Interviewer: The target is the quinol monooxygenase YgiN from Actinomycetes: MSLTVIAVFDAARGKEDALRTALEAMIEPSLEEPGCLAYQPYVDPSRPGSMVIIEEWTGRDALERHFGTPHFRHVARELETLLSRPFSLRHLTDAGTPPAGQVRALRGRGREEREENEGKARGRGRGW

The starting design is a 64-residue minibinder: GPSPADLAIKISYENGETEIVIDFAALKDPELRRAAEEQVRRLAPNPEEAEFILRIIEKMRRAA

The two are predicted to dock like this:
Amino acid sequence: MSLTVIAVFDAARGKEDALRTALEAMIEPSLEEPGCLAYQPYVDPSRPGSMVIIEEWTGRDALERHFGTPHFRHVARELETLLSRPFSLRHLTDAGTPPAGQVRALRGRGREEREENEGKARGRGRGW
Amino acid sequence: GPSPADLAIKISYENGETEIVIDFAALKDPELRRAAEEQVRRLAPNPEEAEFILRIIEKMRRAA
Repeated sequence: MSLTVIAVFDAARGKEDALRTALEAMIEPSLEEPGCLAYQPYVDPSRPGSMVIIEEWTGRDALERHFGTPHFRHVARELETLLSRPFSLRHLTDAGTPPAGQVRALRGRGREEREENEGKARGRGRGW
Repeated sequence: GPSPADLAIKISYENGETEIVIDFAALKDPELRRAAEEQVRRLAPNPEEAEFILRIIEKMRRAA
């Protein structure tokens, strides 16, 4: 029933401490949200500019509301200059979804995995 | 049109997981946002997932 989310953030060069500070400020306000079950940041010791937040929410509606909070809006503005590449969210595709193997067979294994996540443009609507 | 590397949101499905890559700067460009929304509708495994991701796009747009 709960939704597990893994968010990955990679700091721009020289912005590692600022990114950590910005993301740490999210912890307590996020835990206070009614649908937040867990909000736990981790730093990769071999990659000090990489920070991962492991989150658990009561459902999709709770996660959607999280992105509308003042604390998320504040950090979103800071992230535009703090990241070396766009951040990512991963979550399980659940109830009502065909088995992944059948979906991949019908749709050719996900549409864009070819190059969509590479930081060639860094990464918006043109060679930014 | 914009290349896939320029989209405001990129989506992939693998091993029962959905990965969404979000570029706040690209969300400010209406053309790039529209292209990402179209890709979400095309690639999502079902309508509920598509609607969920589209609502996230709107929240992120308002935050940026």

Where do they meet?

Designer: The binder's second strand and the loop before it pair, backbone to backbone, with target Phe87, Leu89, His91 and Thr93. Alongside, binder Phe24, Ile56 and Met60 cover a hydrophobic patch that includes target Phe67, Phe72 and Phe87. Salt bridges reach target Arg60, Glu64, Glu80 and Arg90. All these structures, and every effect on binding, are computed rather than measured.

Interviewer: Each step changes the template, meaning the best design so far. What about asparagine in place of Asp6?

Designer: Binder Asp6 sits in a loop, with no lasting target contact. The change ranks worse, and the binder can no longer be placed reliably. The contacts don't explain why.

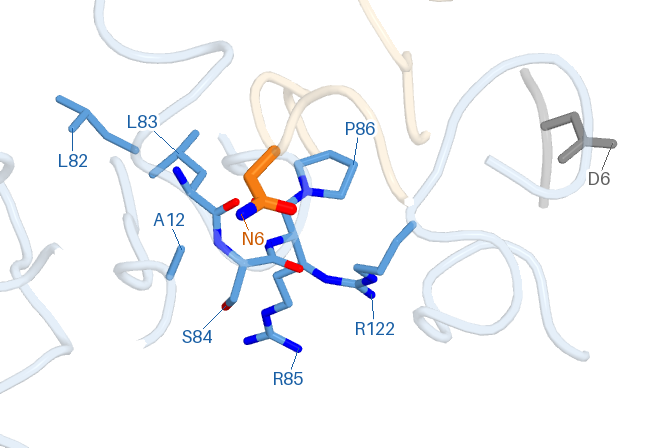
Asparagine in place of Asp6, overlaid on the template's pose near target Ser84, Arg85 and Pro86, with the old side chain gray, the new one orange and target residues blue. These views use one predicted model apiece and draw its polar contacts as dashes; a bond that most other predictions lack is treated as absent in the text.

Interviewer: And valine in place of Glu19, with methionine in place of Ile20?

Designer: Both are on the pairing strand, where Glu19 lies against target Ser88 and Arg90, and Ile20 shares a backbone hydrogen bond with target Leu89. The pair ranks better and enters the template. In a shifted pose, Val19 touches only Arg90, while Met20 keeps the backbone bond and adds packing against Leu89. That hydrophobic contact may help, but neither change can be credited alone.

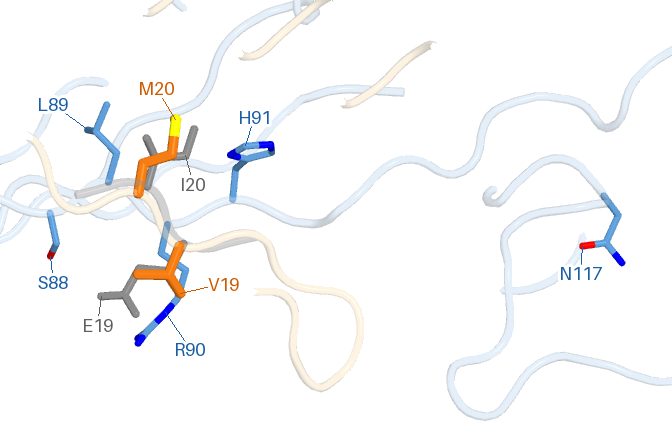
Valine in place of Glu19 and methionine in place of Ile20, with target Ser88, Leu89, Arg90 and His91.

Interviewer: How about arginine in place of Asn15, with phenylalanine in place of Glu17?

Designer: Loop residue Asn15 has no regular partner, while Glu17, on the strand, forms a salt bridge with target Arg90. The predicted loss is large, and no dependable pose emerges. Removing an acid and adding a positive charge near Arg90 may be unfavorable, though the two effects can't be separated.

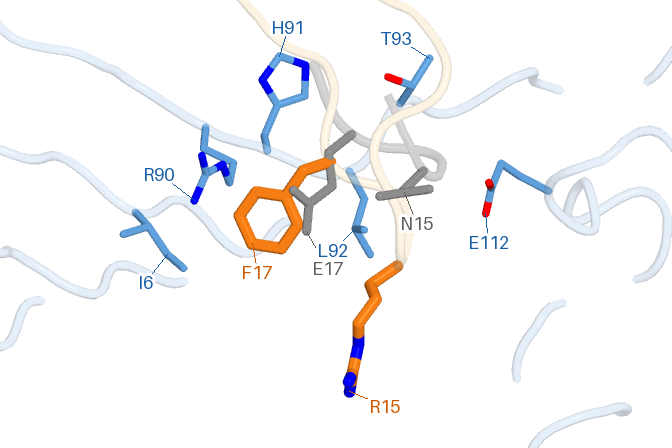
Arginine in place of Asn15 and phenylalanine in place of Glu17, overlaid near target Arg90, Leu92 and Thr93.

Interviewer: What does leucine in place of Met20 do?

Designer: Met20 meets target Leu89 through both backbone and side chain. Leucine ranks worse. Both contacts survive, but the pose moves, and binder Glu17 now touches target Leu92. Unbranched methionine perhaps adapts to this space more easily.

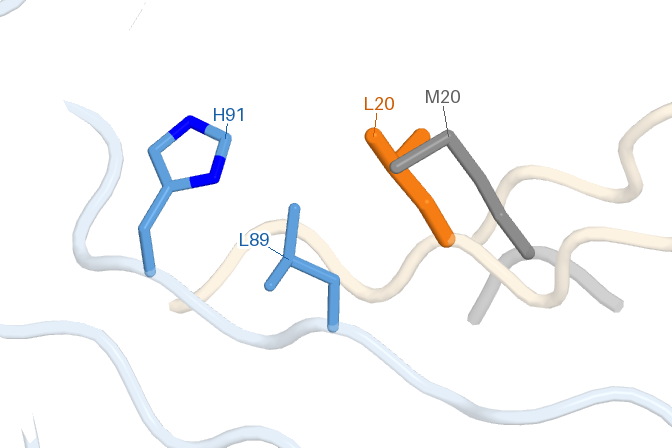
Leucine in place of Met20, beside target Leu89 and His91.

Interviewer: And isoleucine in place of Gly16?

Designer: This glycine, in the loop entering the strand, hydrogen-bonds to the backbone of target Thr93. The change is expected to hurt badly, and it leaves the binder's position uncertain. The turn may need backbone angles that suit glycine but strain a branched residue.

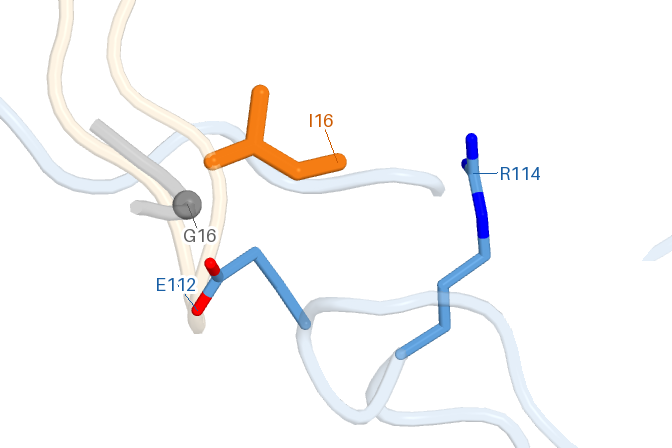
Isoleucine in place of Gly16, overlaid near target Glu112 and Arg114.

Interviewer: What about methionine in place of Ile22?

Designer: At the strand's end, Ile22 pairs with the backbone of target Phe87 and nestles against both Phe87 and Leu89. Methionine brings a predicted loss. The pose shifts, keeping the Phe87 contacts but dropping Leu89. Isoleucine's compact branch probably spans the two better.

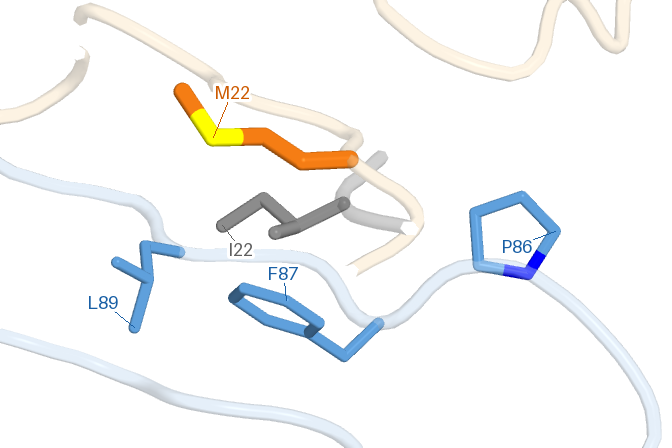
Methionine in place of Ile22, with target Pro86, Phe87 and Leu89.

Interviewer: Suppose there is histidine in place of Gly16 and tyrosine in place of Ile22?

Designer: Gly16 holds target Thr93 at one end of the pairing, and Ile22 holds target Phe87 and Leu89 at the other. This step ranks far worse, with no convincing placement. A strained turn, an oversized ring or both could be responsible.

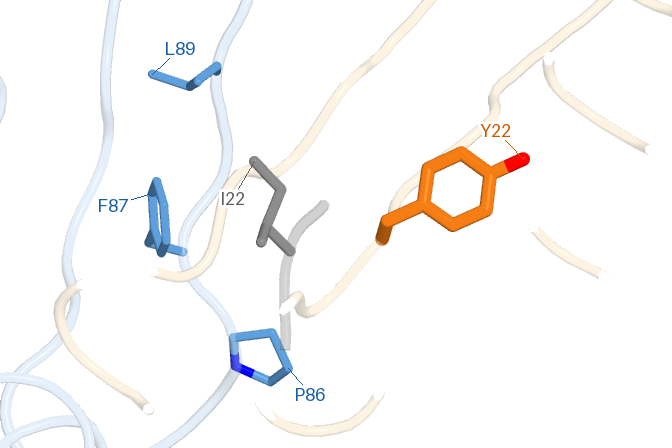
Tyrosine in place of Ile22, overlaid near target Pro86, Phe87 and Leu89.

Interviewer: How does glutamate in place of Asp23 fare?

Designer: Asp23, in the loop after the strand, rests against target Pro86. Glutamate ranks worse. It still touches Pro86, and binder Tyr13 gains a contact with target Thr93, so the contacts offer no clear reason.

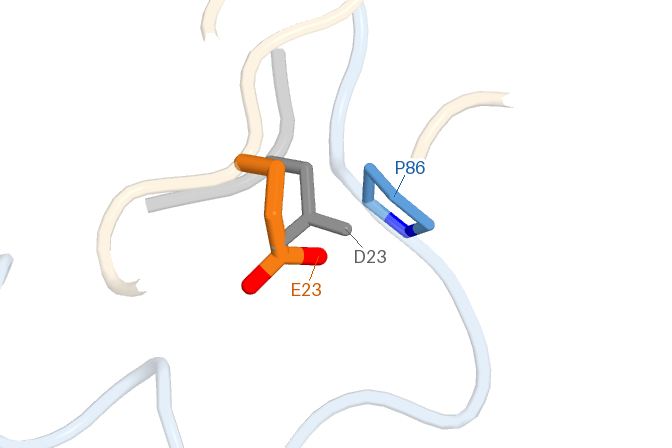
Glutamate in place of Asp23, beside target Pro86.

Interviewer: And alanine in place of Ile11?

Designer: Ile11 lies on the binder's first strand and makes no consistent contact with the target. Alanine gives a predicted gain and is carried forward. It has no target partner either, but the pose adjusts, and binder Glu17 gains a backbone hydrogen bond to target Thr93. The effect is presumably indirect, perhaps through the binder's own packing.

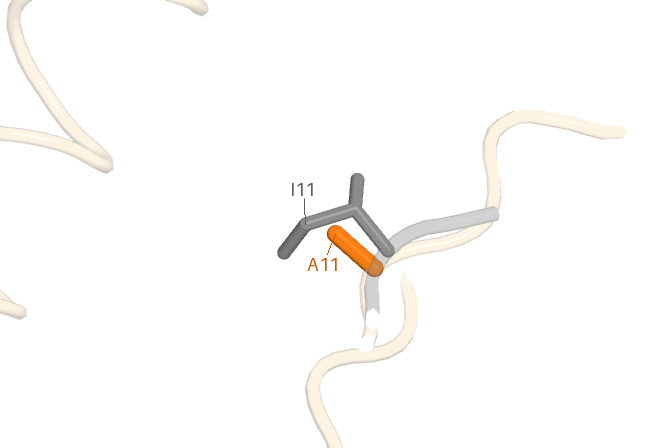
Alanine in place of Ile11, with the old binder laid onto the new pose and no target residue close enough to draw.

Interviewer: What happens with tryptophan in place of Phe52?

Designer: Phe52, on the binder's third helix, leans on target Arg60 and His91. Tryptophan is expected to hurt. It keeps both partners, reaches target Leu3 and Leu63, and hydrogen-bonds to the Arg60 backbone. The pose also moves, so accommodating the larger ring may cost more than the added contacts return.

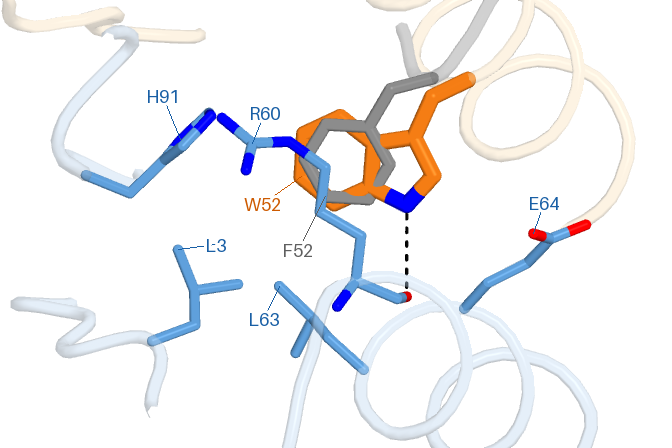
Tryptophan in place of Phe52, among target Leu3, Arg60, Leu63 and His91.

Interviewer: What about serine in place of Asp23?

Designer: The template still has aspartate against target Pro86. Serine ranks far worse and yields no trustworthy pose. Since the longer acid costs less than this small neutral residue, both charge and length may matter, possibly for shaping the loop.

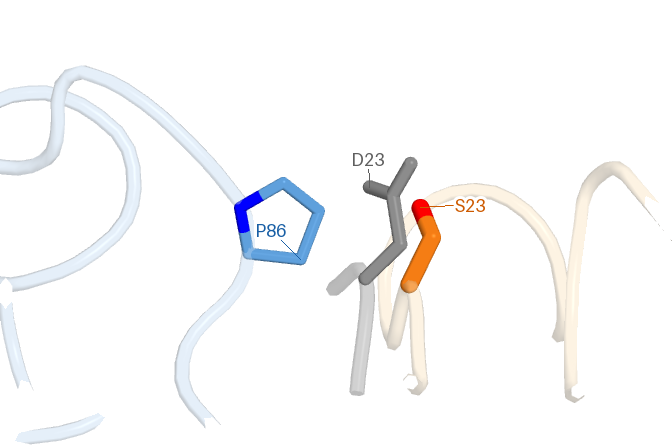
Serine in place of Asp23, overlaid beside target Pro86.

Interviewer: And leucine in place of Phe24?

Designer: From the binder's first helix, Phe24 touches target Ala76, Leu79, Glu80 and Phe87. Leucine ranks better and joins the template. It keeps the hydrophobic partners and lets go of Glu80, suggesting that a smaller side chain fits this patch more comfortably. Elsewhere, binder Asn46 hydrogen-bonds to target Asp94, binder Glu49 comes near that same negative charge, and binder Glu17 loses its bond to target Thr93.

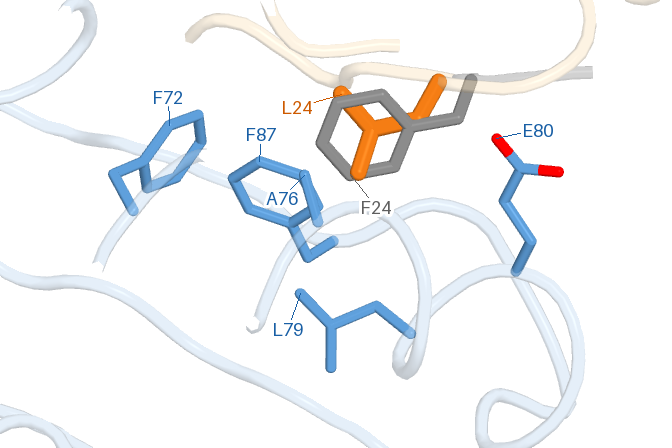
Leucine in place of Phe24, with target Phe72, Ala76, Leu79, Glu80 and Phe87.

Interviewer: How about glutamate in place of Met20, with tyrosine in place of Arg55?

Designer: Met20 sits against target Leu89, while Arg55, on the third helix, forms salt bridges with target Asp61 and Glu64. Together the changes bring a large predicted loss, and the docking becomes uncertain. One puts a charge by a hydrophobic residue and the other removes a charge that complements two acids, so either could be at fault.

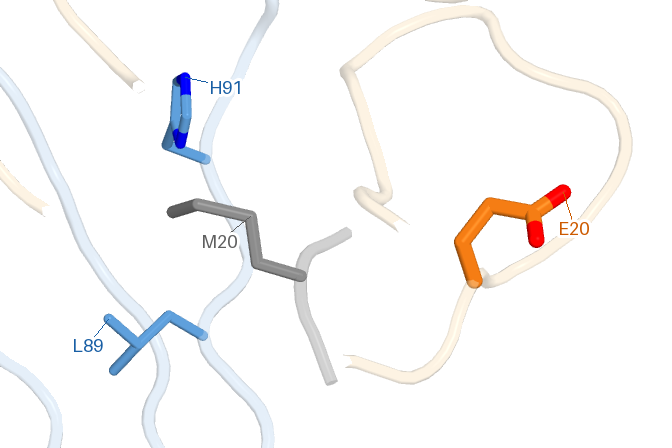
Glutamate in place of Met20, overlaid near target Leu89 and His91.

Interviewer: What does glutamate in place of Thr18 do?

Designer: Strand residue Thr18 pairs with and lies against target His91, and also hydrogen-bonds to target Thr93. Glutamate ranks far worse. It keeps the His91 contacts and adds a hydrogen bond there, but gives up Thr93. Bonds from binder Asn46 to target Asp94 and from binder Glu48 to target Arg60 also go, as does the approach of binder Glu49 to Asp94. Threonine's short reach seems suited to engaging His91 and Thr93 together.

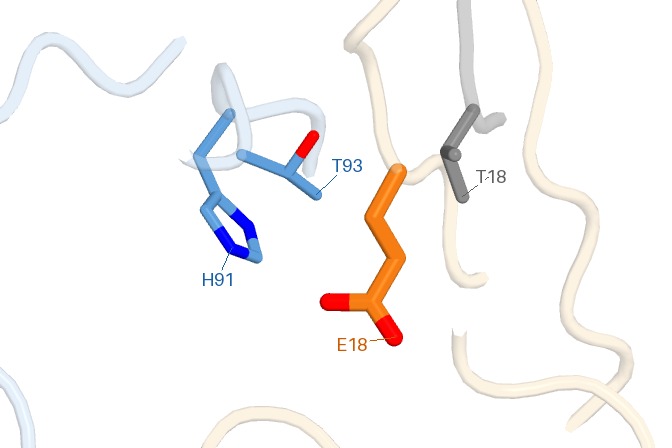
Glutamate in place of Thr18, with target His91 and Thr93.

Interviewer: And glutamine in place of Glu17?

Designer: Glu17 runs alongside target Arg90 and makes a salt bridge with it. The ranking is about level, so the template keeps glutamate. Glutamine hydrogen-bonds to Arg90 and adds a backbone bond to target Thr93, which may offset the missing charge.

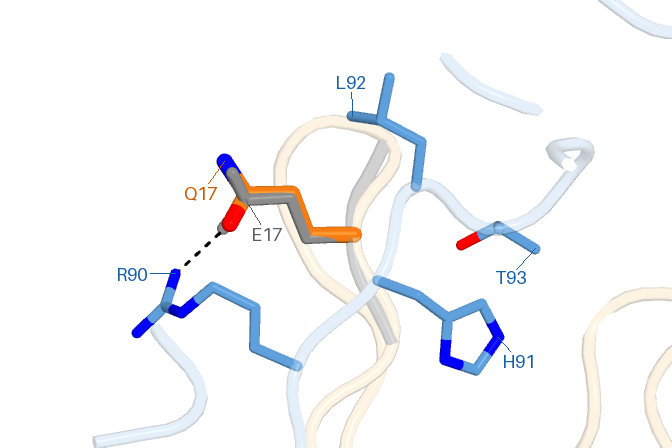
Glutamine in place of Glu17, with the old binder laid onto the new pose near target Arg90 and Thr93.

Interviewer: What about glutamate in place of Phe52?

Designer: The phenylalanine ring contacts target Arg60 and His91. Glutamate is expected to hurt greatly, and no reliable complex is predicted. Despite the nearby arginine, this spot seems to need nonpolar bulk, within the size limit that tryptophan suggests.

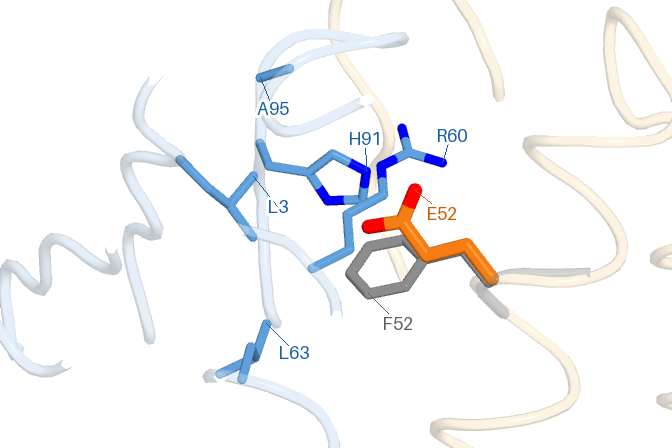
Glutamate in place of Phe52, overlaid among target Leu3, Arg60, Leu63 and His91.

Interviewer: How does valine in place of Ile9 fare?

Designer: Ile9 is on the first strand, without a persistent target contact. Valine is expected to help, and the template takes it. It gains no partner, while binder Asn46 loses its bond to target Asp94 and binder Glu49 moves away from that acid. Reduced repulsion might contribute, but the contacts don't settle it.

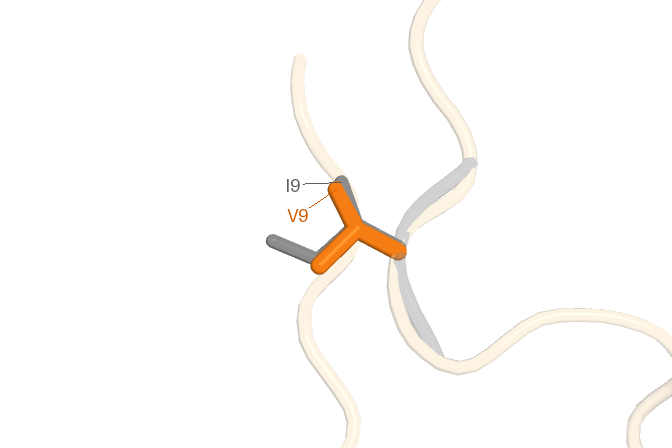
Valine in place of Ile9, with the old binder laid onto the new pose and no target residue close enough to draw.

Interviewer: And glycine in place of Glu17?

Designer: Glu17 still forms its salt bridge with target Arg90. Glycine produces a large predicted loss. Its backbone pairs with target Pro86, binder Glu14 takes over Arg90, and binder Gly16 and Thr18 lose hydrogen bonds to target Thr93. The strand appears to slip out of register, perhaps because glycine is flexible and has no side chain to anchor it.

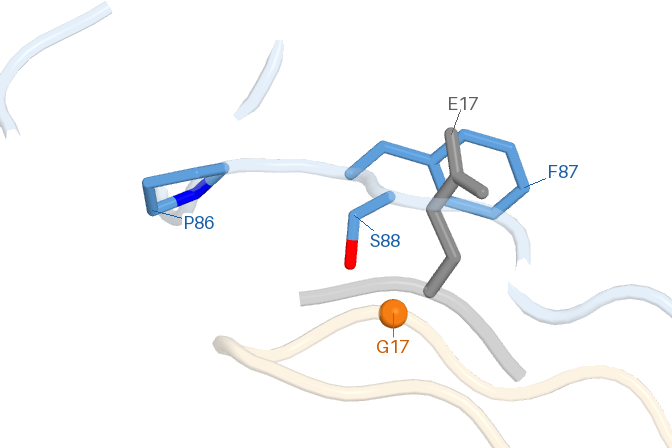
Glycine in place of Glu17, with the old binder laid onto the new pose near target Pro86, Phe87 and Ser88.

Interviewer: Which design ranks best overall?

Designer: The one with valine in place of Ile9, alanine in place of Ile11, valine in place of Glu19, methionine in place of Ile20 and leucine in place of Phe24. It ranks far better than the start, and its interface is predicted with confidence.

Its sequence is: GPSPADLAVKASYENGETVMVIDLAALKDPELRRAAEEQVRRLAPNPEEAEFILRIIEKMRRAA

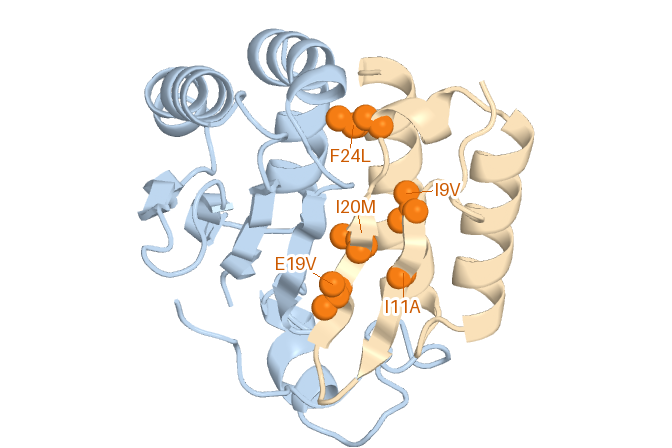
The whole final complex, with the target pale blue, the binder pale orange and the side chains that differ from the start as orange spheres.

Interviewer: So what does this target want from a binder?

Designer: The predictions favor a strand held in register along target Phe87 to Thr93. On the binder, that means glycine at 16, glutamate or glutamine at 17 to meet target Arg90, and threonine at 18 for target His91 and Thr93. Valine at 19 and methionine at 20 are favored as a pair, followed by isoleucine at 22 against target Phe87 and Leu89, and aspartate at 23 beside target Pro86.

On the binder's helices, they favor hydrophobic side chains of fitting size, with leucine at 24 and phenylalanine at 52. Binder Ile56 and Met60 cover the target's aromatic patch, and binder Lys28, Glu49 and Arg55 supply salt bridges, though no step tests these individually. Away from the interface, smaller side chains at binder positions 9 and 11 are expected to help.

The predictions disfavor bulk at 16, glycine at 17, glutamate at 18 or 52, and serine or glutamate at 23. They also caution against enlarging a side chain just to add contacts: tryptophan at 52 touches more of the target and ranks worse, while leucine at 24 touches less and ranks better.